# Tuning a minibinder against a sigma-70 region 2 protein

The target is an RNA polymerase sigma-70 region 2 domain-containing protein from an unclassified Pseudoclavibacter, possibly just one domain of it. The site is mostly helical, mixing hydrophobic patches with many arginines.

Target sequence: MHVELWPGARRRAMSTVVAERPRADGGSESGDERLDADLVLVGSGDRAALSRLYDALSPTMFALALRLLNREDRAQEATTHAWLTIWQCAPRLPQGRARQTILAATVRSVSKLAEVE

The 80-residue starting minibinder: MKVTKKELMRLLENYANSGDFKDYGRLFLEIYAEISGNITEEELREEFESMSEEERIEFMEDFLEWLLEFISVFDEPEEQ

Structure prediction before any mutation:
């Protein structure tokens, strides 16, 4: 795709507004704080915290992976790979942005699987 | 192997094209809202629709750079 994405395109403050915007989603205000705390606990080896993160985010991770890979078996594989990566990396992951980090791990796993194909 | 901006952008573009997905921006907004967690697709779409086409392209590129920042955490070696 040789779109003119970059010719004269101006940087806008939009990414700052979206990325750092206060939470407006009623479910996100306490949910995201719990996700952040749970990821720290996962880094300490807390499997109950991992289970809570899994319950909270696996449906979203799978849906995202399925949209990008268009196959359920591949989407499950990507989701599983992402969780293994998160478990292995959790002690050194940045604090405070767990949702973004976990979903980014999902996209990373999707990209690796799509490349193999 | 390290995920790059080029590979990630190609992944999203290939999906949009191969799925006969005419609304490339809508796919982008859904993914952005899901990962961000602090804005809904509806809120983001209203701002996105007020943008020029050039502004929309810049916004989508900014998202990919932002996403790559999170992805790179998984690829950072201590000593390589």
């Amino acid at each position: 795709m040789h779109v003119e994405l970059w010719p004269g395109a101006r940087r806008r403050a939009m990414s700052t507004v979206v990325a750092e915007r206060p939470r407006a989603d009623g479910g996100s205000e306490s949910g995201d704080e719990r996700l952040d705390a749970d990821l720290v606990l996962v880094g300490s080896g807390d499997r109950a915290a991992l289970s809570r993160l899994y319950d909270a985010l696996s449906p979203t991770m799978f849906a995202l992976a399925l949209r990008l890979l268009n196959r359920e078996d591949r989407a499950q594989e990507a989701t599983t790979h992402a969780w293994l990566t998160i478990w292995q990396c959790a002690p050194r992951l940045p604090q405070g942005r767990a949702r973004q980090t976990i979903l980014a791990a999902t996209v990373r796993s999707v990209s690796k699987l799509a490349e193999v194909e | 192997m390290k995920v790059t901006k080029k590979e990630l952008m190609r992944l999203l573009e290939n999906y949009a094209n191969s799925g006969d997905f005419k609304d490339y921006g809508r796919l982008f907004l859904e993914i952005y809202a899901e990962i961000s967690g602090n804005i809904t697709e509806e809120e983001l779409r209203e701002e996105f629709e007020s943008m020029s086409e050039e502004e929309r392209i810049e916004f989508m590129e900014d998202f990919l750079e932002w996403l790559l920042e999170f992805i790179s955490v998984f690829d950072e070696p201590e000593e390589q």

Every structure and every effect on binding here comes from computation, not experiment. Each trial makes several changes to the working design, the best binder so far.

1. The binder with L8N/D75G is predicted to be a far weaker hit than the starting design. Binder Leu8 in helix 1 only grazes target Val107, while Asp75 in helix 4 forms a salt bridge with target Arg108. Glycine cannot make that bridge and tends to loosen helices, a plausible cost, though the variant cannot be placed reliably enough to check.

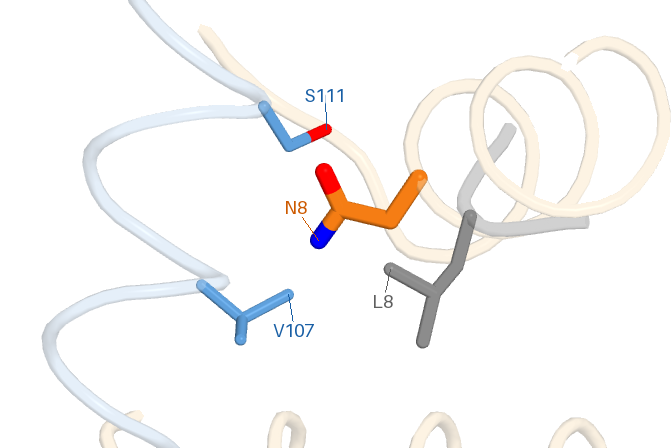
L8N, overlaid on the earlier pose near target Val107 and Ser111, with the old side chain gray, the new one orange and target residues blue. The close-ups each come from a single predicted structure, whose polar contacts are dashed; only those that persist from model to model count as bonds in the text.

2. Y15M/I71E, compared with the working design, is predicted to reduce affinity sharply. Binder Tyr15 in helix 1 originally rests on target Arg67 and Leu68, and Ile71 in helix 4 on target Ala104 and Arg108. No dependable pose emerges, but burying a charge in place of Ile71 may be costly.

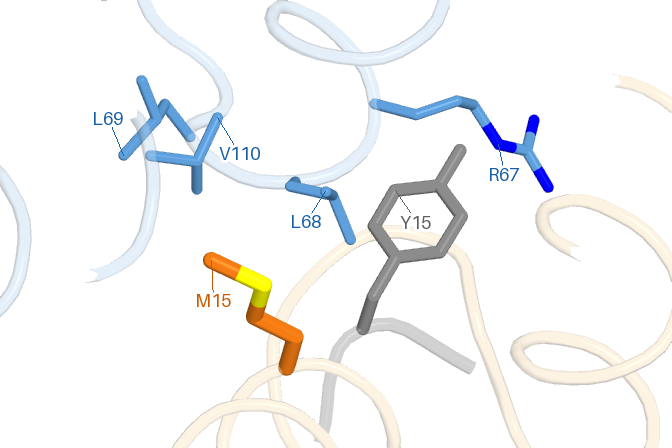
Y15M near target Arg67, Leu68 and Val110.

3. Should W66D/P77A be made, recognition of the target is expected to improve. In helix 4, binder position 66 trades target Gln100 for Trp6. Ala77, unlike the proline it replaces, touches target Cys89 and makes a backbone hydrogen bond to Arg92, while binder Glu78 gains a salt bridge to target Arg108. Removing proline may let the helix end settle. Both changes are kept.

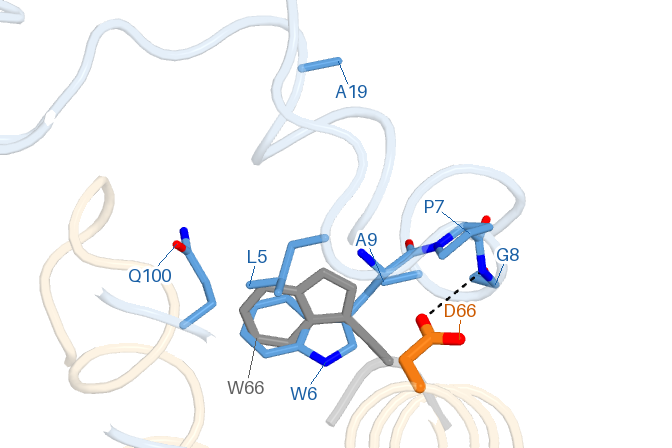
W66D near target Trp6 and Gln100.

4. For the I35W/Q80A variant, predicted binding stays about the same. Trp35 in binder helix 2 keeps target Gln100 but exchanges Trp6 and Leu103 for Ala104, and the shortened binder tail nearly loses target Arg92. Gains and losses may cancel, and neither change is kept.

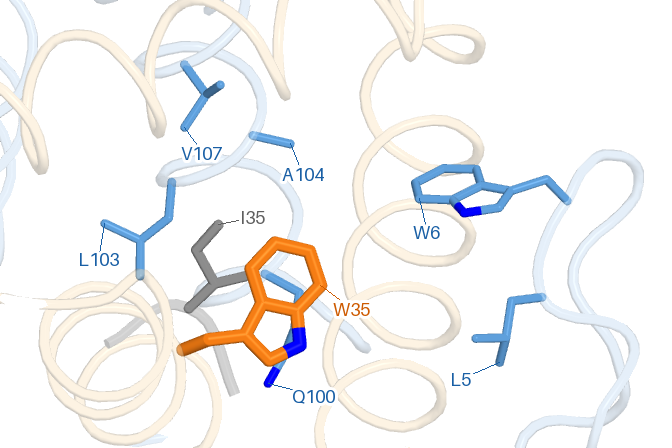
I35W near target Gln100, Leu103 and Ala104.

5. Introduced into this binder, L11I/I71Y is a large predicted setback for binding. Position 11 in helix 1 leaves target Leu68 and Val110 for Ala114. Binder Tyr71 hydrogen-bonds to the backbone of target Arg108 but loses Ala104, suggesting that the ring fits poorly where isoleucine sat.

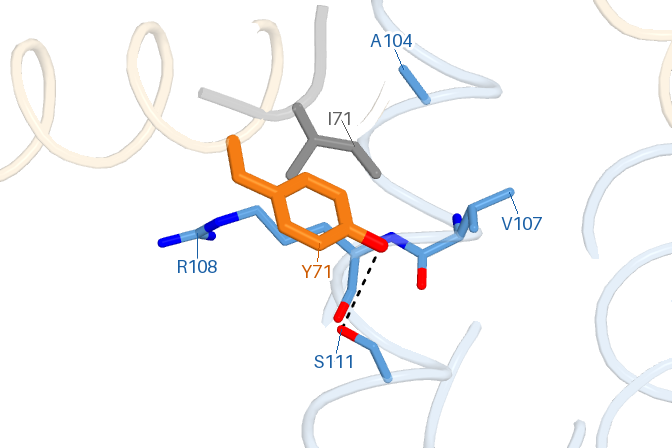
I71Y near target Ala104, Val107 and Arg108.

6. Modelled binding after Y15F/F63R is reduced. Binder Phe15 keeps target Arg67 and adds Leu68, but Arg63 in helix 4 gives up the phenylalanine's contact with target Trp6, and the pose shifts. Putting a charge in a hydrophobic spot may be the problem.

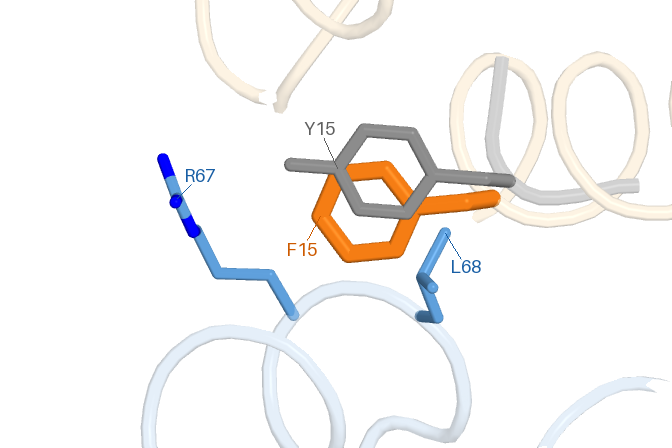
Y15F beside target Arg67 and Leu68.

7. The binder with Y15R/E30W is predicted to be a stronger hit than the working design. Its Arg15 hydrogen-bonds to the backbone of target Arg67 and reaches Leu68 and Asn70. In helix 2, where Glu30 only brushed target Arg67, tryptophan covers Ala63, Leu64 and Arg67. A broad ring plausibly suits that largely aliphatic surface. Both changes carry forward.

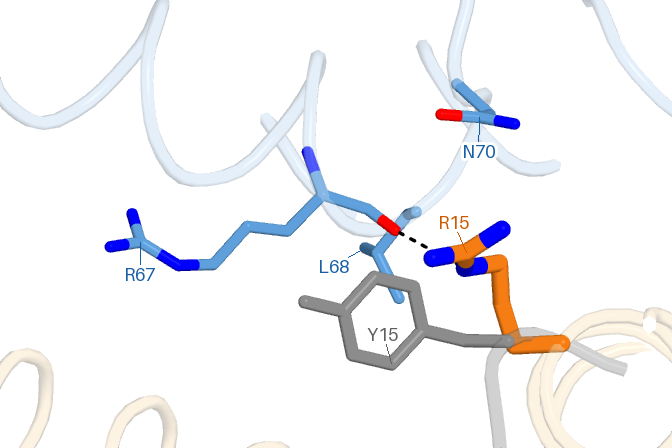
Y15R beside target Arg67, Leu68 and Asn70.

8. R10L/F63L/F74Y/D75Q is predicted to reduce affinity greatly. Binder positions 10 and 63 have no lasting target contact before or after. In helix 4, Tyr74 loses the phenylalanine's contacts with target Ile86, Cys89 and Thr101, and Gln75 touches target Arg108 without a salt bridge. A hydroxyl in a greasy pocket and the missing charge could both contribute.

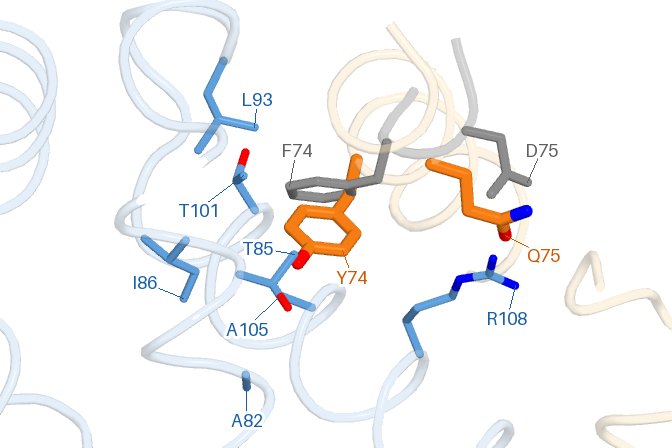
F74Y and D75Q near target Ile86, Leu93 and Arg108, with the old binder overlaid on the new pose.

9. Should W30H/S36Y/M60L/F70D be made, recognition is expected to deteriorate. Binder His30 loses target Ala63 and Leu64, Tyr36 replaces a backbone hydrogen bond to target Gln100 with packing, and position 60 stays off the interface. In helix 4, Asp70 pairs with target Arg97 but abandons Gln100 and Ala104. Lost packing seems to outweigh the new salt bridge.

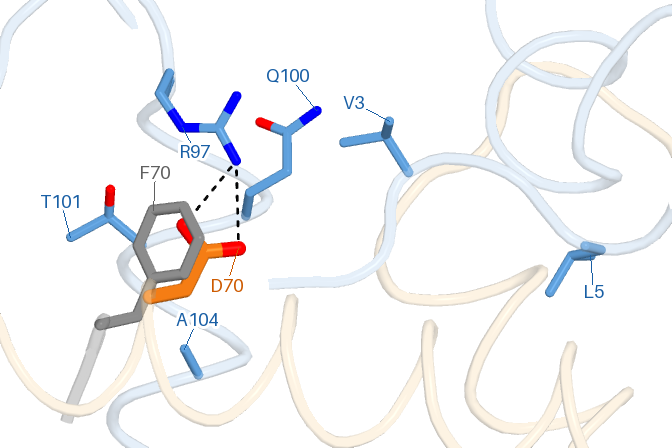
F70D near target Arg97, Gln100 and Ala104.

10. For the E7S/E34Q/S36Y/N38D variant, computed binding improves. Ser7 in binder helix 1 turns a like-charge encounter with target Glu115 into a hydrogen bond. In helix 2, Gln34 gives up a salt bridge to target Arg99 but retains the backbone bond, and Tyr36 lies against target Arg11 and Gln100. Binder loop residue Asp38 newly pairs with that Arg11. Better charge matching may explain the gain, and all four changes are kept.

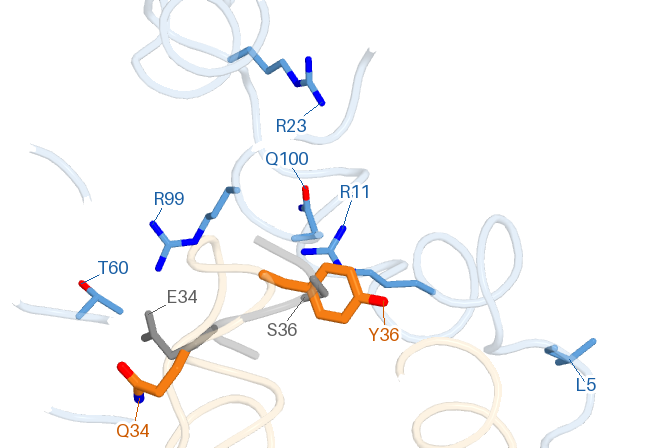
E34Q and S36Y near target Arg11, Arg99 and Gln100.

11. Introduced into the working design, V3K/E58Q/D75S/Q80M is a major predicted setback. Lys3 in the binder's opening loop loses valine's packing against target Arg108 and Ser111, and Ser75 drops the salt bridge to the same arginine. These losses are the likelier causes, since binder position 58 remains out of contact and Met80 still meets target Arg92.

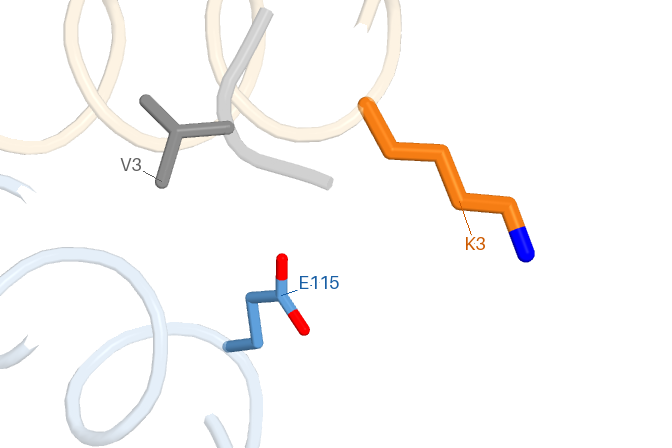
V3K near target Glu115, with the old binder overlaid on the new pose.

12. Predicted binding after K6E/V73A is essentially unchanged. Binder position 6 in helix 1 stays clear of the target, while Ala73 in helix 4 keeps target Pro94 and loses Leu93, apparently a dispensable contact. The working design stands.

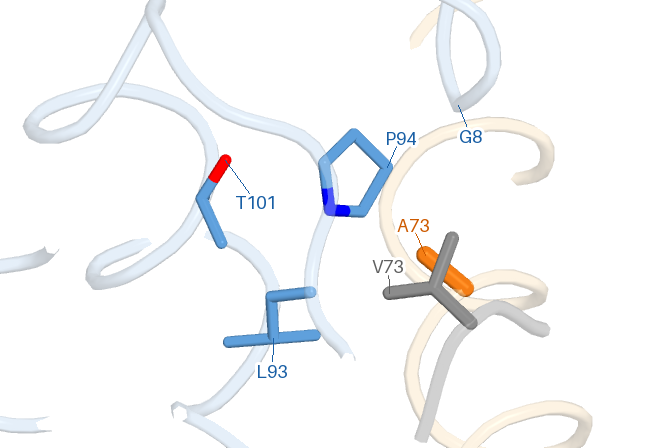
V73A near target Leu93 and Pro94.

13. The binder with Q34E/F70T is a weaker predicted hit than the working design. Its Glu34 retains the backbone bond to target Arg99. Thr70 touches target Ala104 but seems too small to cover Arg97 and Gln100 as phenylalanine does.

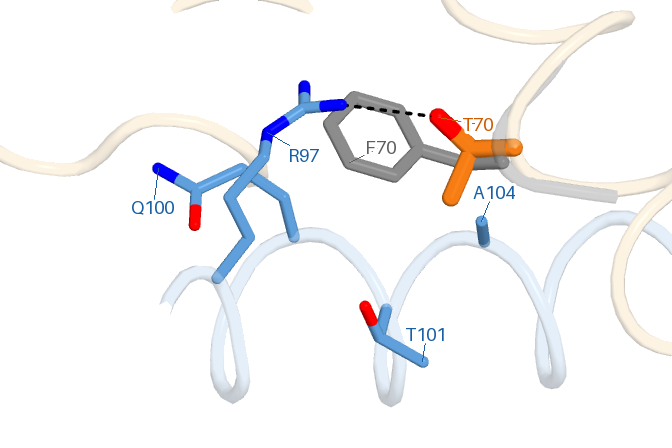
F70T near target Arg97, Gln100 and Ala104.

14. Y32F/D75E, compared with the working design, is predicted to reduce affinity. Without its hydroxyl, position 32 in binder helix 2 loses a hydrogen bond to target Arg11 and settles against Trp6 and Arg10. Binder Glu75 preserves the salt bridge to target Arg108, so the hydroxyl is a reasonable suspect, though the longer acid may also matter.

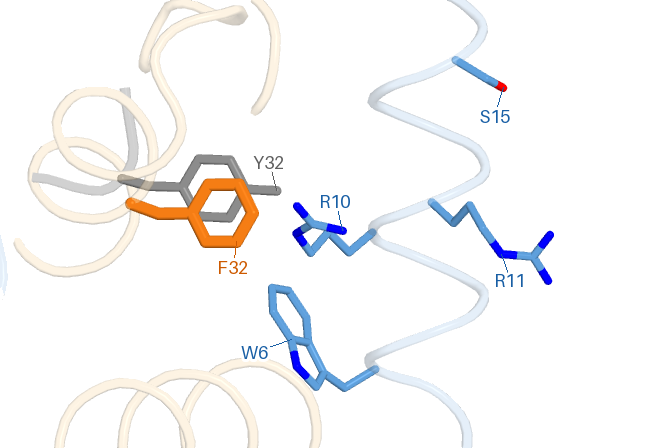
Y32F near target Trp6, Arg10 and Arg11.

15. Should F70I/F74I be made, recognition is expected to continue much as before. Both isoleucines meet target Thr101 and Ala104, although binder position 74 no longer reaches target Thr85, Ile86, Cys89 or Leu93. Staying hydrophobic may compensate, along with a new salt bridge from binder Asp66 to target Arg97. The phenylalanines remain in the working design.

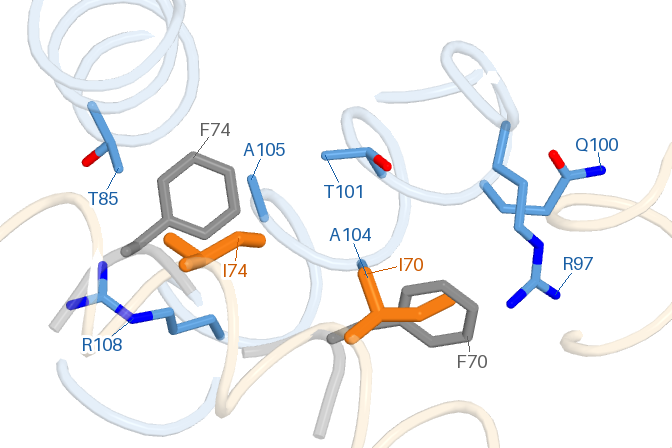
F70I and F74I near target Thr101, Ala104 and Arg108.

16. For the I39F/E47A/I71W/V73L variant, modelled binding deteriorates badly. The binder's loop residue Phe39 and helix 3 residue Ala47 pick up target Val18 and Val17, respectively, while Leu73 loses target Leu93. Binder Trp71 swaps packing on target Ala104 for a hydrogen bond to its backbone. Its bulk may drive the shift that separates binder Val3 from target Arg108.

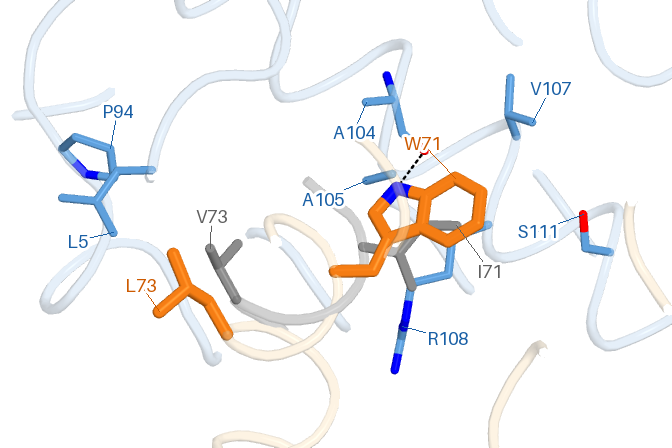
I71W and V73L near target Pro94, Ala104 and Arg108.

17. Introduced together, V3L/L12I/R15Q/I39M is a predicted setback for binding. Binder Leu3 loses target Arg108, and Ile12 in helix 1 loses a faint touch on target Leu68. Gln15 still hydrogen-bonds to the target, and Met39 gains target Val17, Val18 and Arg21. The cost may lie near the binder's N-terminus, where hydrogen bonds to target Lys112 and Glu115 disappear.

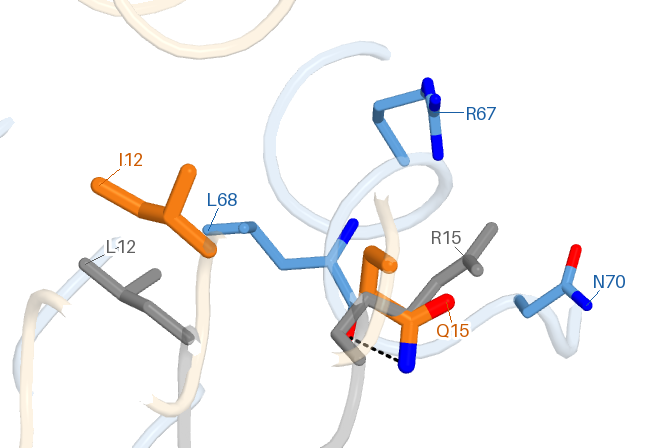
R15Q and L12I near target Arg67, Leu68 and Asn70.

18. Computed binding after F21Q/F59M/D75Y/A77E is reduced. Binder loop position 21 makes no lasting contact either way. Along helix 4, Met59 loses target Met14, Tyr75 cannot form the salt bridge to target Arg108, and Glu77 lets go of target Cys89 and Arg92. Any of these losses could matter.

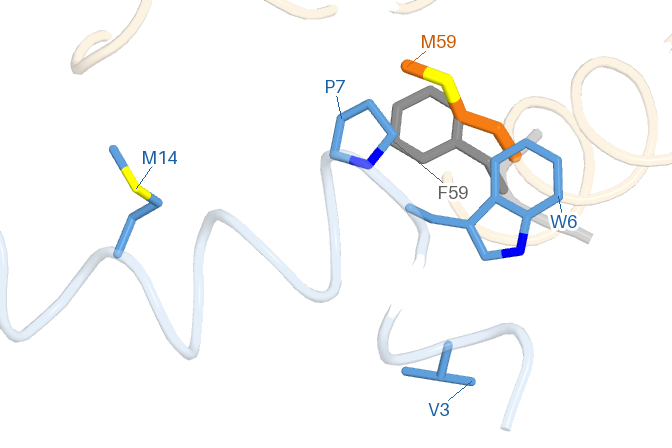
F59M near target Trp6 and Met14.

19. The binder with Q34E/F70D is predicted to be a weaker hit than the working design. Its Glu34 and Asp70 gain salt bridges to target Arg99 and Arg97, respectively, but the phenylalanine's packing is gone. As in trial 9, charge pairing appears a poor substitute for hydrophobic bulk here.

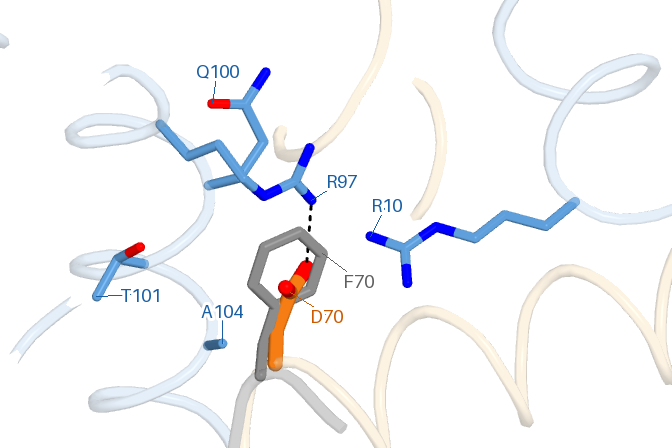
F70D among target Arg97, Gln100 and Ala104.

The best design comes from trial 10 and carries E7S/Y15R/E30W/E34Q/S36Y/N38D/W66D/P77A. It is predicted to bind far better than the start, with a confidently modelled interface.

Final sequence: MKVTKKSLMRLLENRANSGDFKDYGRLFLWIYAQIYGDITEEELREEFESMSEEERIEFMEDFLEDLLEFISVFDEAEEQ

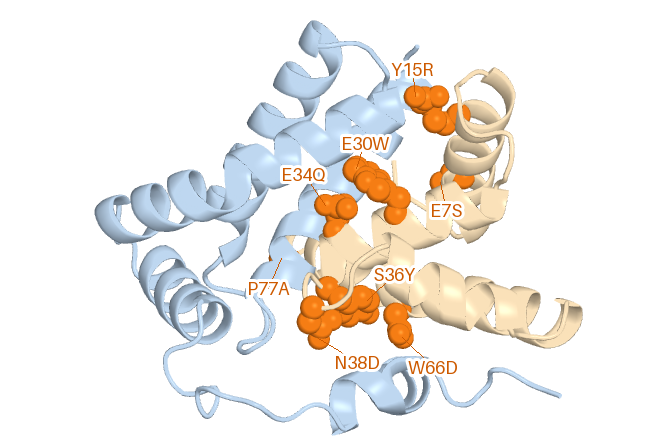
The final complex, with the target pale blue, the binder pale orange and side chains that differ from the start as orange spheres.

## What the predictions favor

Because the changes come in groups, preferences at single positions are inferences. Binder helix 4 carries much of the interface. The predictions favor hydrophobic side chains at 70 and 74, either paired phenylalanines or paired isoleucines, with compact Ile71 against target Ala104, Asp75 facing target Arg108 and small Ala77 beside target Cys89.

Elsewhere on the binder, they favor Val3 and Leu11 near target Ser111, a small polar residue at 7 opposite target Glu115, and Arg15 and Trp30 around target Arg67. Binder Tyr32, Tyr36 and Asp38 offer target Arg11 a hydrogen bond, a ring and an opposite charge.

The changes to avoid are a charge or large ring at binder position 71, small polar residues at 70, and replacement of Asp75, which accompanies weaker predicted binding every time. Even on this arginine-rich target, the predictions favor acids that add to the central hydrophobic contacts over acids that displace them.